A glutamate, the only acidic residue in its patch, sits beside a stretch of aromatic and other nonpolar side chains on the bacterial transcriptional regulator MraZ. That surface is the target for a nanobody.

Target sequence: MFLGEFTHTLDEKNRIVIPASFRIFITDPQDREGFFVIVSPNPEERCLRLYTMSQWKRVSDRLREQAGKLEDPSAVLRFFATRGQFAPVDSQSRMVVPQKLLDHAGLRREVVLVGMMQWIEVWNVEEYREETQRLKSAPVDVKKALWSD

Starting nanobody: QVQLVESGGGLVQAGGSLRLSCAASGRTSRNYPIGWFRQAQGKEREFVATIIAGLGLTYYTNSVKGRFTISRDDATNTVYLQMNSLKPEDTAIYYCAAALAWSFGTVRDVNGFDYWGQGTQVTVSS

A model of the two together, with the target as the first chain:
Amino acid sequence: MFLGEFTHTLDEKNRIVIPASFRIFITDPQDREGFFVIVSPNPEERCLRLYTMSQWKRVSDRLREQAGKLEDPSAVLRFFATRGQFAPVDSQSRMVVPQKLLDHAGLRREVVLVGMMQWIEVWNVEEYREETQRLKSAPVDVKKALWSD
Amino acid sequence: QVQLVESGGGLVQAGGSLRLSCAASGRTSRNYPIGWFRQAQGKEREFVATIIAGLGLTYYTNSVKGRFTISRDDATNTVYLQMNSLKPEDTAIYYCAAALAWSFGTVRDVNGFDYWGQGTQVTVSS
Repeated sequence: MFLGEFTHTLDEKNRIVIPASFRIFITDPQDREGFFVIVSPNPEERCLRLYTMSQWKRVSDRLREQAGKLEDPSAVLRFFATRGQFAPVDSQSRMVVPQKLLDHAGLRREVVLVGMMQWIEVWNVEEYREETQRLKSAPVDVKKALWSD
Repeated sequence: QVQLVESGGGLVQAGGSLRLSCAASGRTSRNYPIGWFRQAQGKEREFVATIIAGLGLTYYTNSVKGRFTISRDDATNTVYLQMNSLKPEDTAIYYCAAALAWSFGTVRDVNGFDYWGQGTQVTVSS
């Protein structure tokens, strides 16, 4: 379960360090090999999402179960073929973010890594500040989300 | 960081079967695509089959669907290509390949793979 916010500057090879605070929640050794990286499917979110492979398998299994309800399954496959990539994590806990994905998400050198429980988000710092200001102005009902009868 | 060794090639009559093996070592797991590609004399290397075992996904070129089966044995980290109903057109050097960084758009593309074995010859006689 990924939680917290961590600022980071991409190096010349577009690498980010996966925070130790996130790594302690990766219990399956094969999930430490890397992340499946996608551009957020919400077009109003200019961020990347990082999924461990076990988390990604659950997402893809859910999409397959719902495939009969999709009007254009080929469009969904095309979206991930062009906006998603498995990125390995090296022995120094660094992950290269592909330039194509950085460009799609509008990311620059300064980013924020945000734990979203089941995935990690990578945001441009300034756009993340705008997103948090938007949430402050239109508060989410956390009580209703956490407790439902 | 990945080492791949193919075996199982040879001479076989049309209609026969062969099983190719790709022993993988180094930094490999179920999360990485392992593929088979082939190169006939005078032609470019072409896609045959790929497996991503961690996602339960396999891919085949159209000319081998129904005849070839790709599989993985996790205990030995070995990928197999079972080739049935072989035709003279299947004659080629068969290469095993692996990718550590990959996307769904690159798993059938020769340029999407960074690690290659040395190949094993398959010859199908009439």

Structures and outcomes here are all computed, so each verdict comes from a model and none from an experiment. Numbering runs sequentially along each chain, not by an antibody scheme.

At the start, the nanobody's CDR1 loop meets that glutamate, the target's Glu33. CDR2 rests on the helix bearing MraZ's Met53, and CDR3 lies along the strand bearing its Phe86. Each variant mutates the best nanobody so far, called the template, and is compared with it.

## Arg30 to Ser, Leu55 to Met

Arg30 in CDR1 only grazes the target's Gln30, while Leu55 in CDR2 rests against MraZ's Met53, Trp56 and Lys57. In what direction, if any, would Arg30 to Ser with Leu55 to Met move binding?

Result: Upward, in the prediction, and this becomes the template. Ser30 hydrogen-bonds to the target's Gln30, and Met55 keeps the Met53 and Trp56 contacts but not Lys57. The new bond may explain the gain, though neither mutation is tested alone.

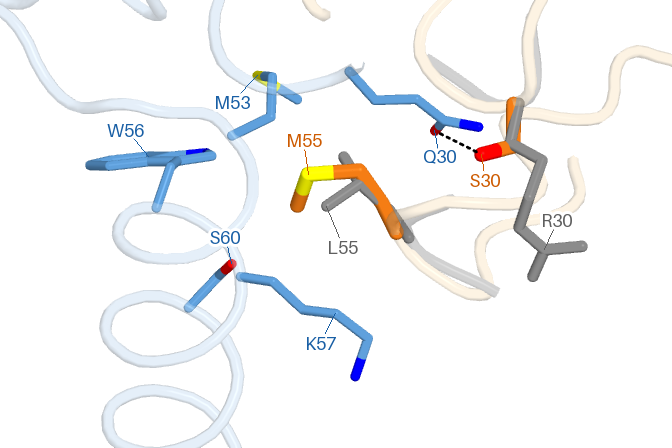
Arg30 to Ser and Leu55 to Met, old side chains gray and new ones orange, with the target's Gln30, Met53, Trp56 and Lys57 in blue. These views use one predicted model apiece and draw its polar contacts as dashes; the text goes by what most predictions agree on, which may be fewer bonds.

## Asn31 to Lys, Leu100 to Trp

Asn31 in CDR1 hydrogen-bonds to the target's Glu33 and Gln30 backbone and touches its Met53. Leu100 in CDR3 brushes MraZ's Phe86 and Pro88. With lysine and tryptophan in their places, is binding increased, decreased or unchanged?

Result: Sharply decreased, by prediction. The model cannot place this variant reliably, so contacts cannot say which mutation is responsible.

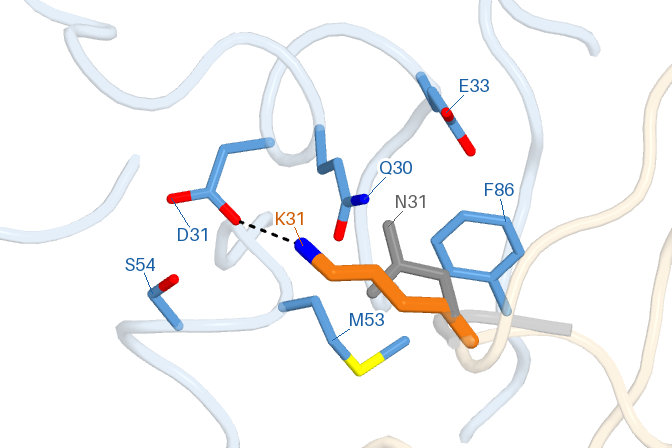
Asn31 to Lys beside the target's Gln30, Glu33 and Met53.

## Ser29 to Arg, Leu100 to Phe

Ser29 in CDR1 hydrogen-bonds to the target's Glu33, and Leu100 skims its Phe86 and Pro88. Is Ser29 to Arg with Leu100 to Phe deleterious?

Result: Yes, it is predicted to be severely so. No dependable binding geometry emerges. Both side chains grow, and either might crowd the interface.

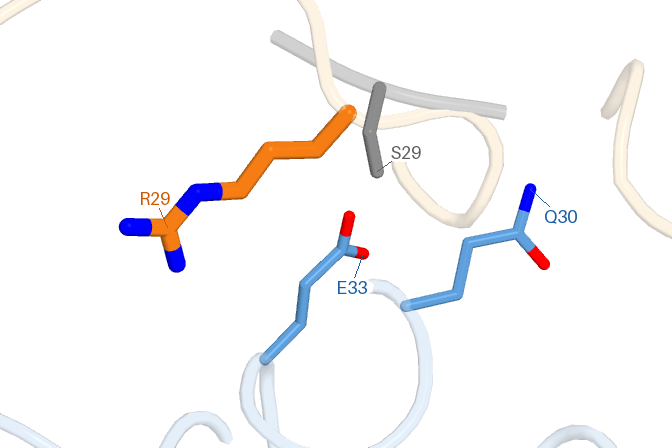
Ser29 to Arg near the target's Gln30 and Glu33.

## Gly54 to Tyr

Gly54 in CDR2 hardly reaches the target's Lys57. What is the expected outcome of mutating it to tyrosine?

Result: Probably improved binding, and the mutation is carried forward. Tyr54 lies against MraZ's Met53, Ser54 and Lys57, apparently covering helix surface that glycine leaves bare. The binder's Asn31 also engages the target's Gln30 more fully, and Met55 regains contact with MraZ's Lys57.

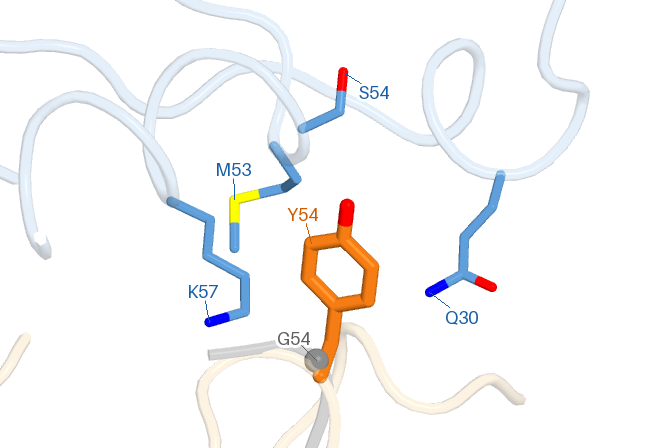
Gly54 to Tyr with the target's Met53, Ser54 and Lys57.

## Leu100 to Phe

In this template, Leu100 sits against the target's Pro88. Does a variant with only Leu100 to Phe retain less affinity?

Result: Yes, far less in the model. Phe100 merely brushes MraZ's Phe86 and Pro88. The binder's Phe104 gains contact with the target's Trp56, but Ala101 leaves Pro88, and the binder's Arg27 and Tyr32 lose their hydrogen bonds to Glu33. The larger ring may shift how the nanobody sits.

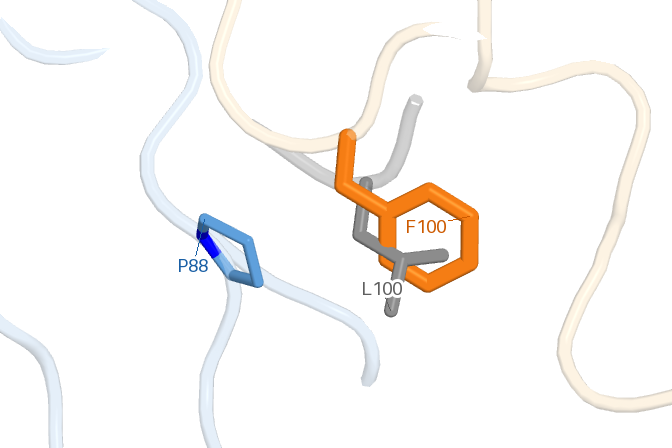
Leu100 to Phe next to the target's Pro88.

## Ser103 to Thr

Ser103 in CDR3 touches the target's Gln85. How should Ser103 to Thr rank against the template?

Result: Below it in predicted binding. Threonine adds a methyl group yet touches the same residue, so the contacts do not explain the drop.

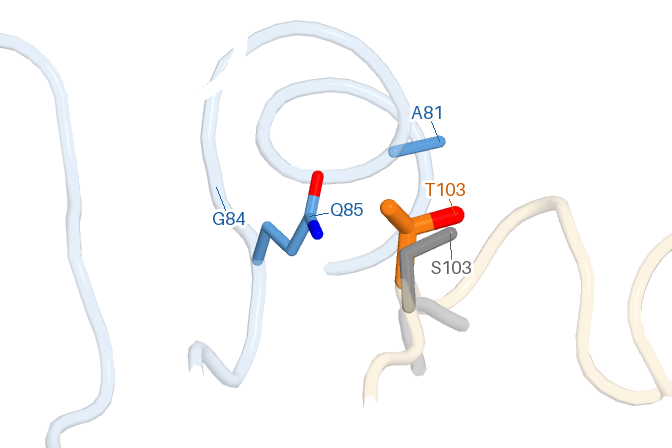
Ser103 to Thr with the target's Ala81, Gly84 and Gln85.

## Asn31 to Ser

Asn31 now hydrogen-bonds to the target's Glu33 and to both the side chain and backbone of its Gln30, while touching its Met53. Which way, if any, would Asn31 to Ser move binding?

Result: Steeply downward, as modelled. Ser31 still reaches MraZ's Met53 and Gln30 side chain, but the bonds to the Gln30 backbone and Glu33 vanish, as does the bond from the binder's Tyr32 to Glu33. A short hydroxyl probably cannot bridge the partners that an amide can.

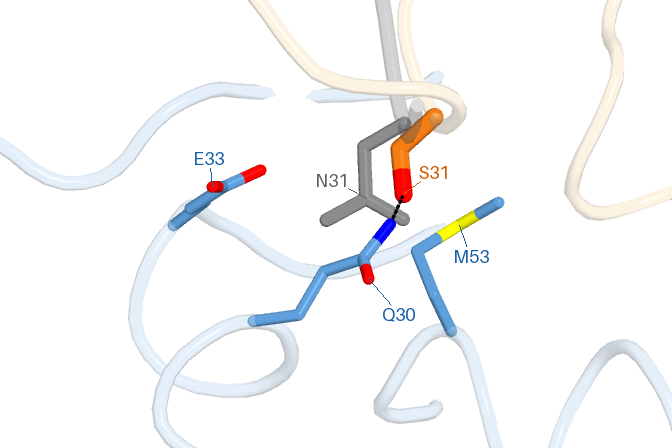
Asn31 to Ser among the target's Gln30, Glu33 and Met53.

## Asn31 to Phe, Tyr54 to Lys

Asn31 links the target's Gln30 and Glu33, and Tyr54 covers its Met53, Ser54 and Lys57. Do Asn31 to Phe and Tyr54 to Lys together increase binding, decrease it or leave it unchanged?

Result: Predicted binding decreases greatly, and the nanobody's placement becomes uncertain. Phenylalanine lacks the amide's hydrogen bonds, and lysine could repel MraZ's Lys57, but their effects cannot be separated.

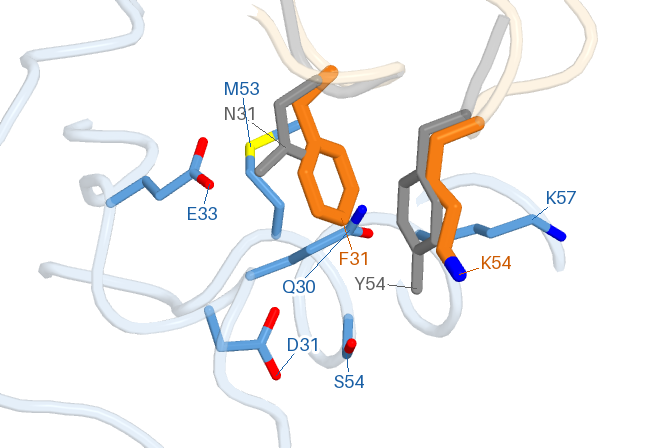
Asn31 to Phe and Tyr54 to Lys with the target's Gln30, Glu33, Met53 and Lys57.

## Ser29 to Gly

Ser29 offers a hydrogen bond to the target's Glu33. Is mutating it to glycine deleterious?

Result: Yes, computed binding is weaker. Gly29 scarcely meets Glu33, the binder's Arg27 loses its bond to that residue's backbone, and Asn31 loosens its hold on MraZ's Gln30. The serine hydroxyl may help organize the surrounding loop.

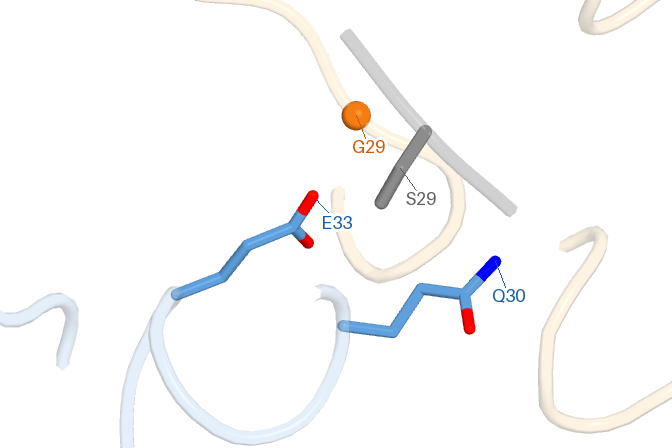
Ser29 to Gly beside the target's Gln30 and Glu33.

## Leu100 to Phe, Trp102 to Arg

Leu100 contacts the target's Pro88. Trp102 in CDR3 nestles against MraZ's Phe36 and Phe86, bonding backbone to backbone with the latter. What should we expect from Leu100 to Phe with Trp102 to Arg?

Result: Probably much diminished binding, with no trustworthy structure. Arginine seems a poor match for an aromatic patch, but Leu100 to Phe is very damaging alone, so arginine's share is unknown.

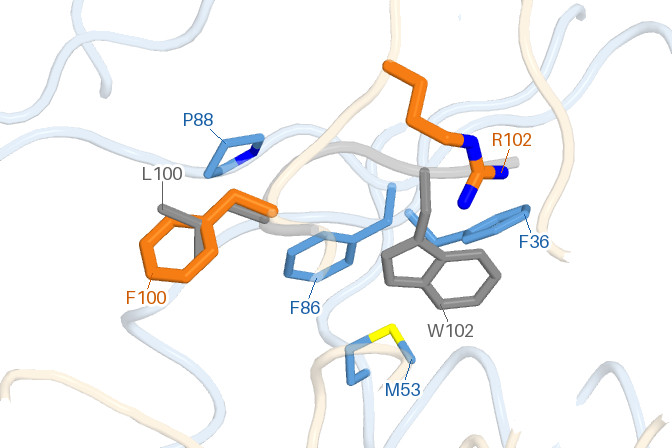
Trp102 to Arg and Leu100 to Phe, overlaid on the template's pose, with the target's Phe36, Met53, Phe86 and Pro88.

## Ser30 to Leu

The binder's Ser30 hydrogen-bonds to the target's Gln30. Does the Ser30 to Leu variant retain less affinity than the template?

Result: Yes, it is predicted to retain much less. Leucine only grazes Gln30, and the binder's Arg27, Asn31 and Tyr32 also lose hydrogen bonds. Since the original arginine barely engages Gln30 either, a small polar side chain seems to fit best.

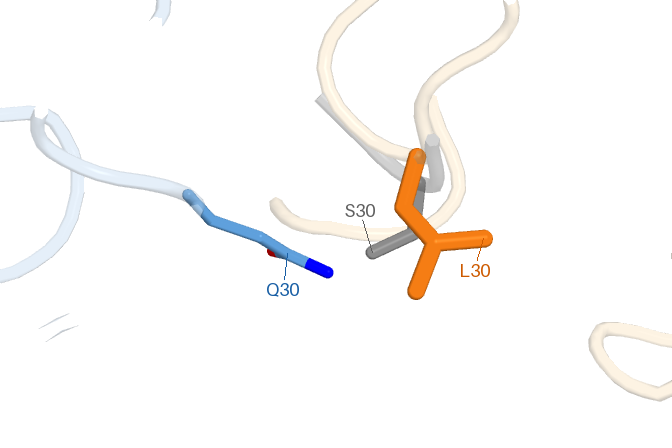
Ser30 to Leu next to the target's Gln30.

## Ser29 to Tyr

Ser29 bonds to the target's Glu33. Where should a variant with tyrosine here rank against the template?

Result: Far below it in modelled binding. Tyr29 leans on Glu33 without a hydrogen bond, and the binder's Arg27 and Asn31 lose bonds to MraZ's Glu33 backbone and Gln30, respectively. The ring likely holds its hydroxyl too far out to substitute for serine's.

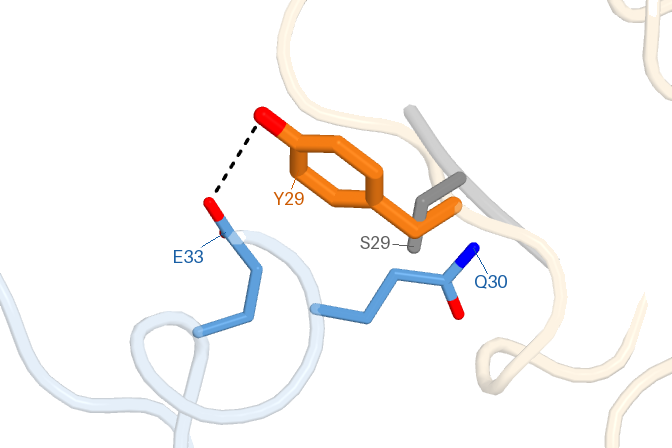
Ser29 to Tyr near the target's Gln30 and Glu33.

## Ser29 to Arg

Ser29's hydrogen-bond partner, the target's Glu33, is negatively charged. In what direction, if any, would Ser29 to Arg alone move binding?

Result: Far downward, the model predicts. Despite its positive charge, Arg29 hardly touches Glu33. The binder's Arg27 loses its bonds to the backbone of MraZ's Glu33 and Val89, and Asn31 loses its bond to the Gln30 backbone. Fit appears to matter more than charge.

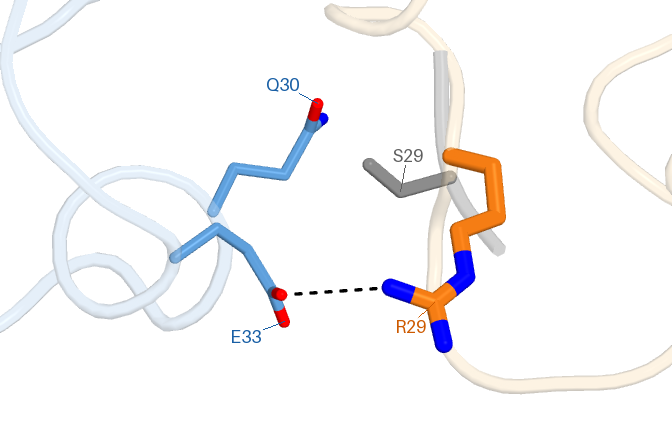
Ser29 to Arg with the target's Gln30 and Glu33.

## Phe104 to Tyr

Phe104 in CDR3 rests on the target's Phe36 and Ala81. Does Phe104 to Tyr leave binding increased, decreased or unchanged?

Result: Increased, by prediction, giving a new template. Tyr104 keeps those contacts, adds MraZ's Phe80 and hydrogen-bonds to its Trp56. The hydroxyl probably helps by finding a polar partner while the ring stays packed.

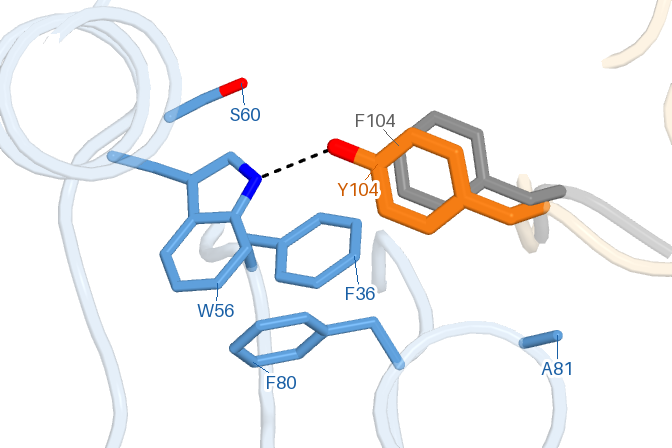
Phe104 to Tyr among the target's Phe36, Trp56, Phe80 and Ala81.

## Met55 to Glu, Ser103 to Trp

Met55 lies against the target's Met53, Trp56 and Lys57, and Ser103 against its Gln85. Is Met55 to Glu with Ser103 to Trp deleterious?

Result: Yes, strongly so in the prediction, which settles on no reliable complex. A charge on a largely nonpolar surface, a bulky ring beside the target's strand, or both could be responsible.

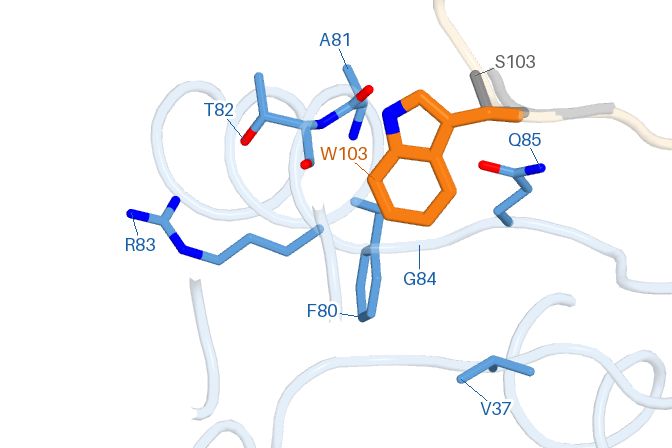
Ser103 to Trp, overlaid on the template's pose, near the target's Phe80, Ala81, Gly84 and Gln85.

## Ala101 to Val

Ala101 in CDR3 touches the target's Pro88. What is the expected outcome of Ala101 to Val?

Result: Probably about unchanged binding, so the template keeps alanine. Valine reaches MraZ's Gln85 as well as Pro88, but the extra contact seems to add little.

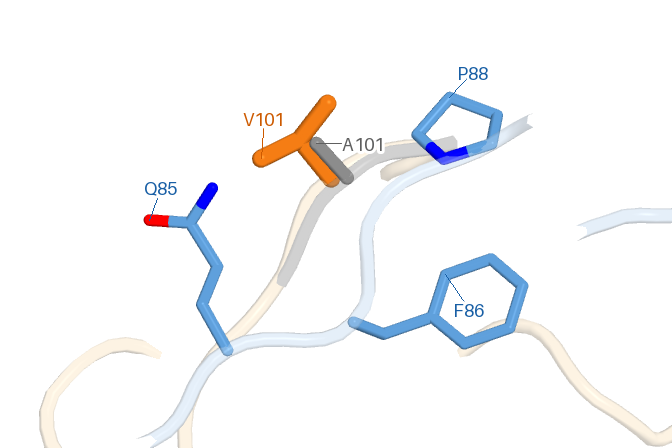
Ala101 to Val with the target's Gln85, Phe86 and Pro88.

## Ser29 to Phe

Ser29 still hydrogen-bonds to the target's Glu33. Does Ser29 to Phe leave less affinity than the template has?

Result: Yes, far less predicted affinity. Phe29 finds no stable contact, and the binder's Arg27 lets go of the target's backbone at Glu33 and Val89. As with the other replacements here, losing serine's bond seems to unsettle the loop, and bulk likely worsens it.

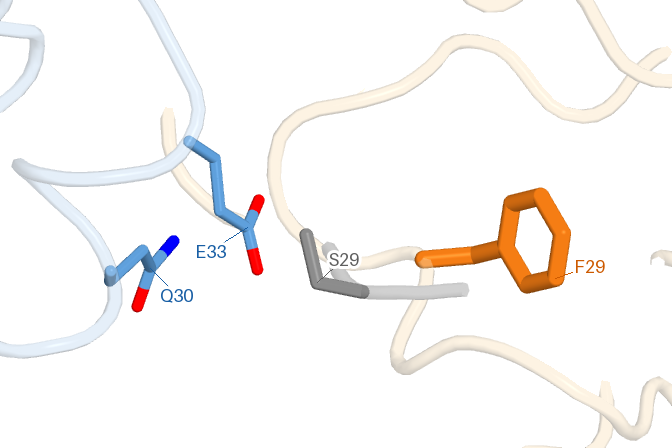
Ser29 to Phe beside the target's Gln30 and Glu33.

## What MraZ wants from a binder

The best design carries Arg30 to Ser, Gly54 to Tyr, Leu55 to Met and Phe104 to Tyr. It is predicted to bind far better than the start, with a confidently modelled interface.

Final nanobody: QVQLVESGGGLVQAGGSLRLSCAASGRTSSNYPIGWFRQAQGKEREFVATIIAYMGLTYYTNSVKGRFTISRDDATNTVYLQMNSLKPEDTAIYYCAAALAWSYGTVRDVNGFDYWGQGTQVTVSS

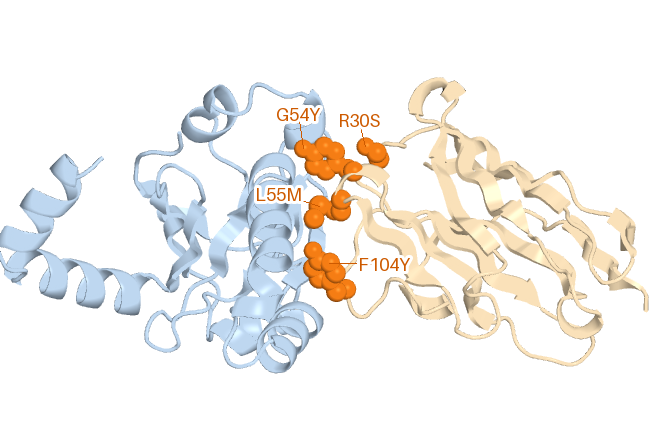
The final complex, with MraZ pale blue, the nanobody pale orange and side chains that differ from the start as orange spheres.

In CDR1, the predictions favor compact hydrogen-bonding side chains. Ser29, Ser30 and Asn31 engage the target's Gln30 and Glu33, supported by the binder's Arg27 and Tyr32. In CDR2 they favor broad packing, with Tyr54 and Met55 covering MraZ's helix from Met53 to Lys57.

In CDR3 they favor aromatics. Trp102 sits on the target's Phe36 and Phe86, though its contribution is never isolated, and Tyr104 combines ring packing with a bond to the target's Trp56. The binder's position 101 accepts alanine or valine.

The predictions argue against glycine or bulky residues at binder position 29, leucine at 30, serine at 31, phenylalanine at 100 and even threonine at 103. They favor adding size where there seems to be open surface or a free polar partner, while keeping the CDR1 hydrogen bonds intact.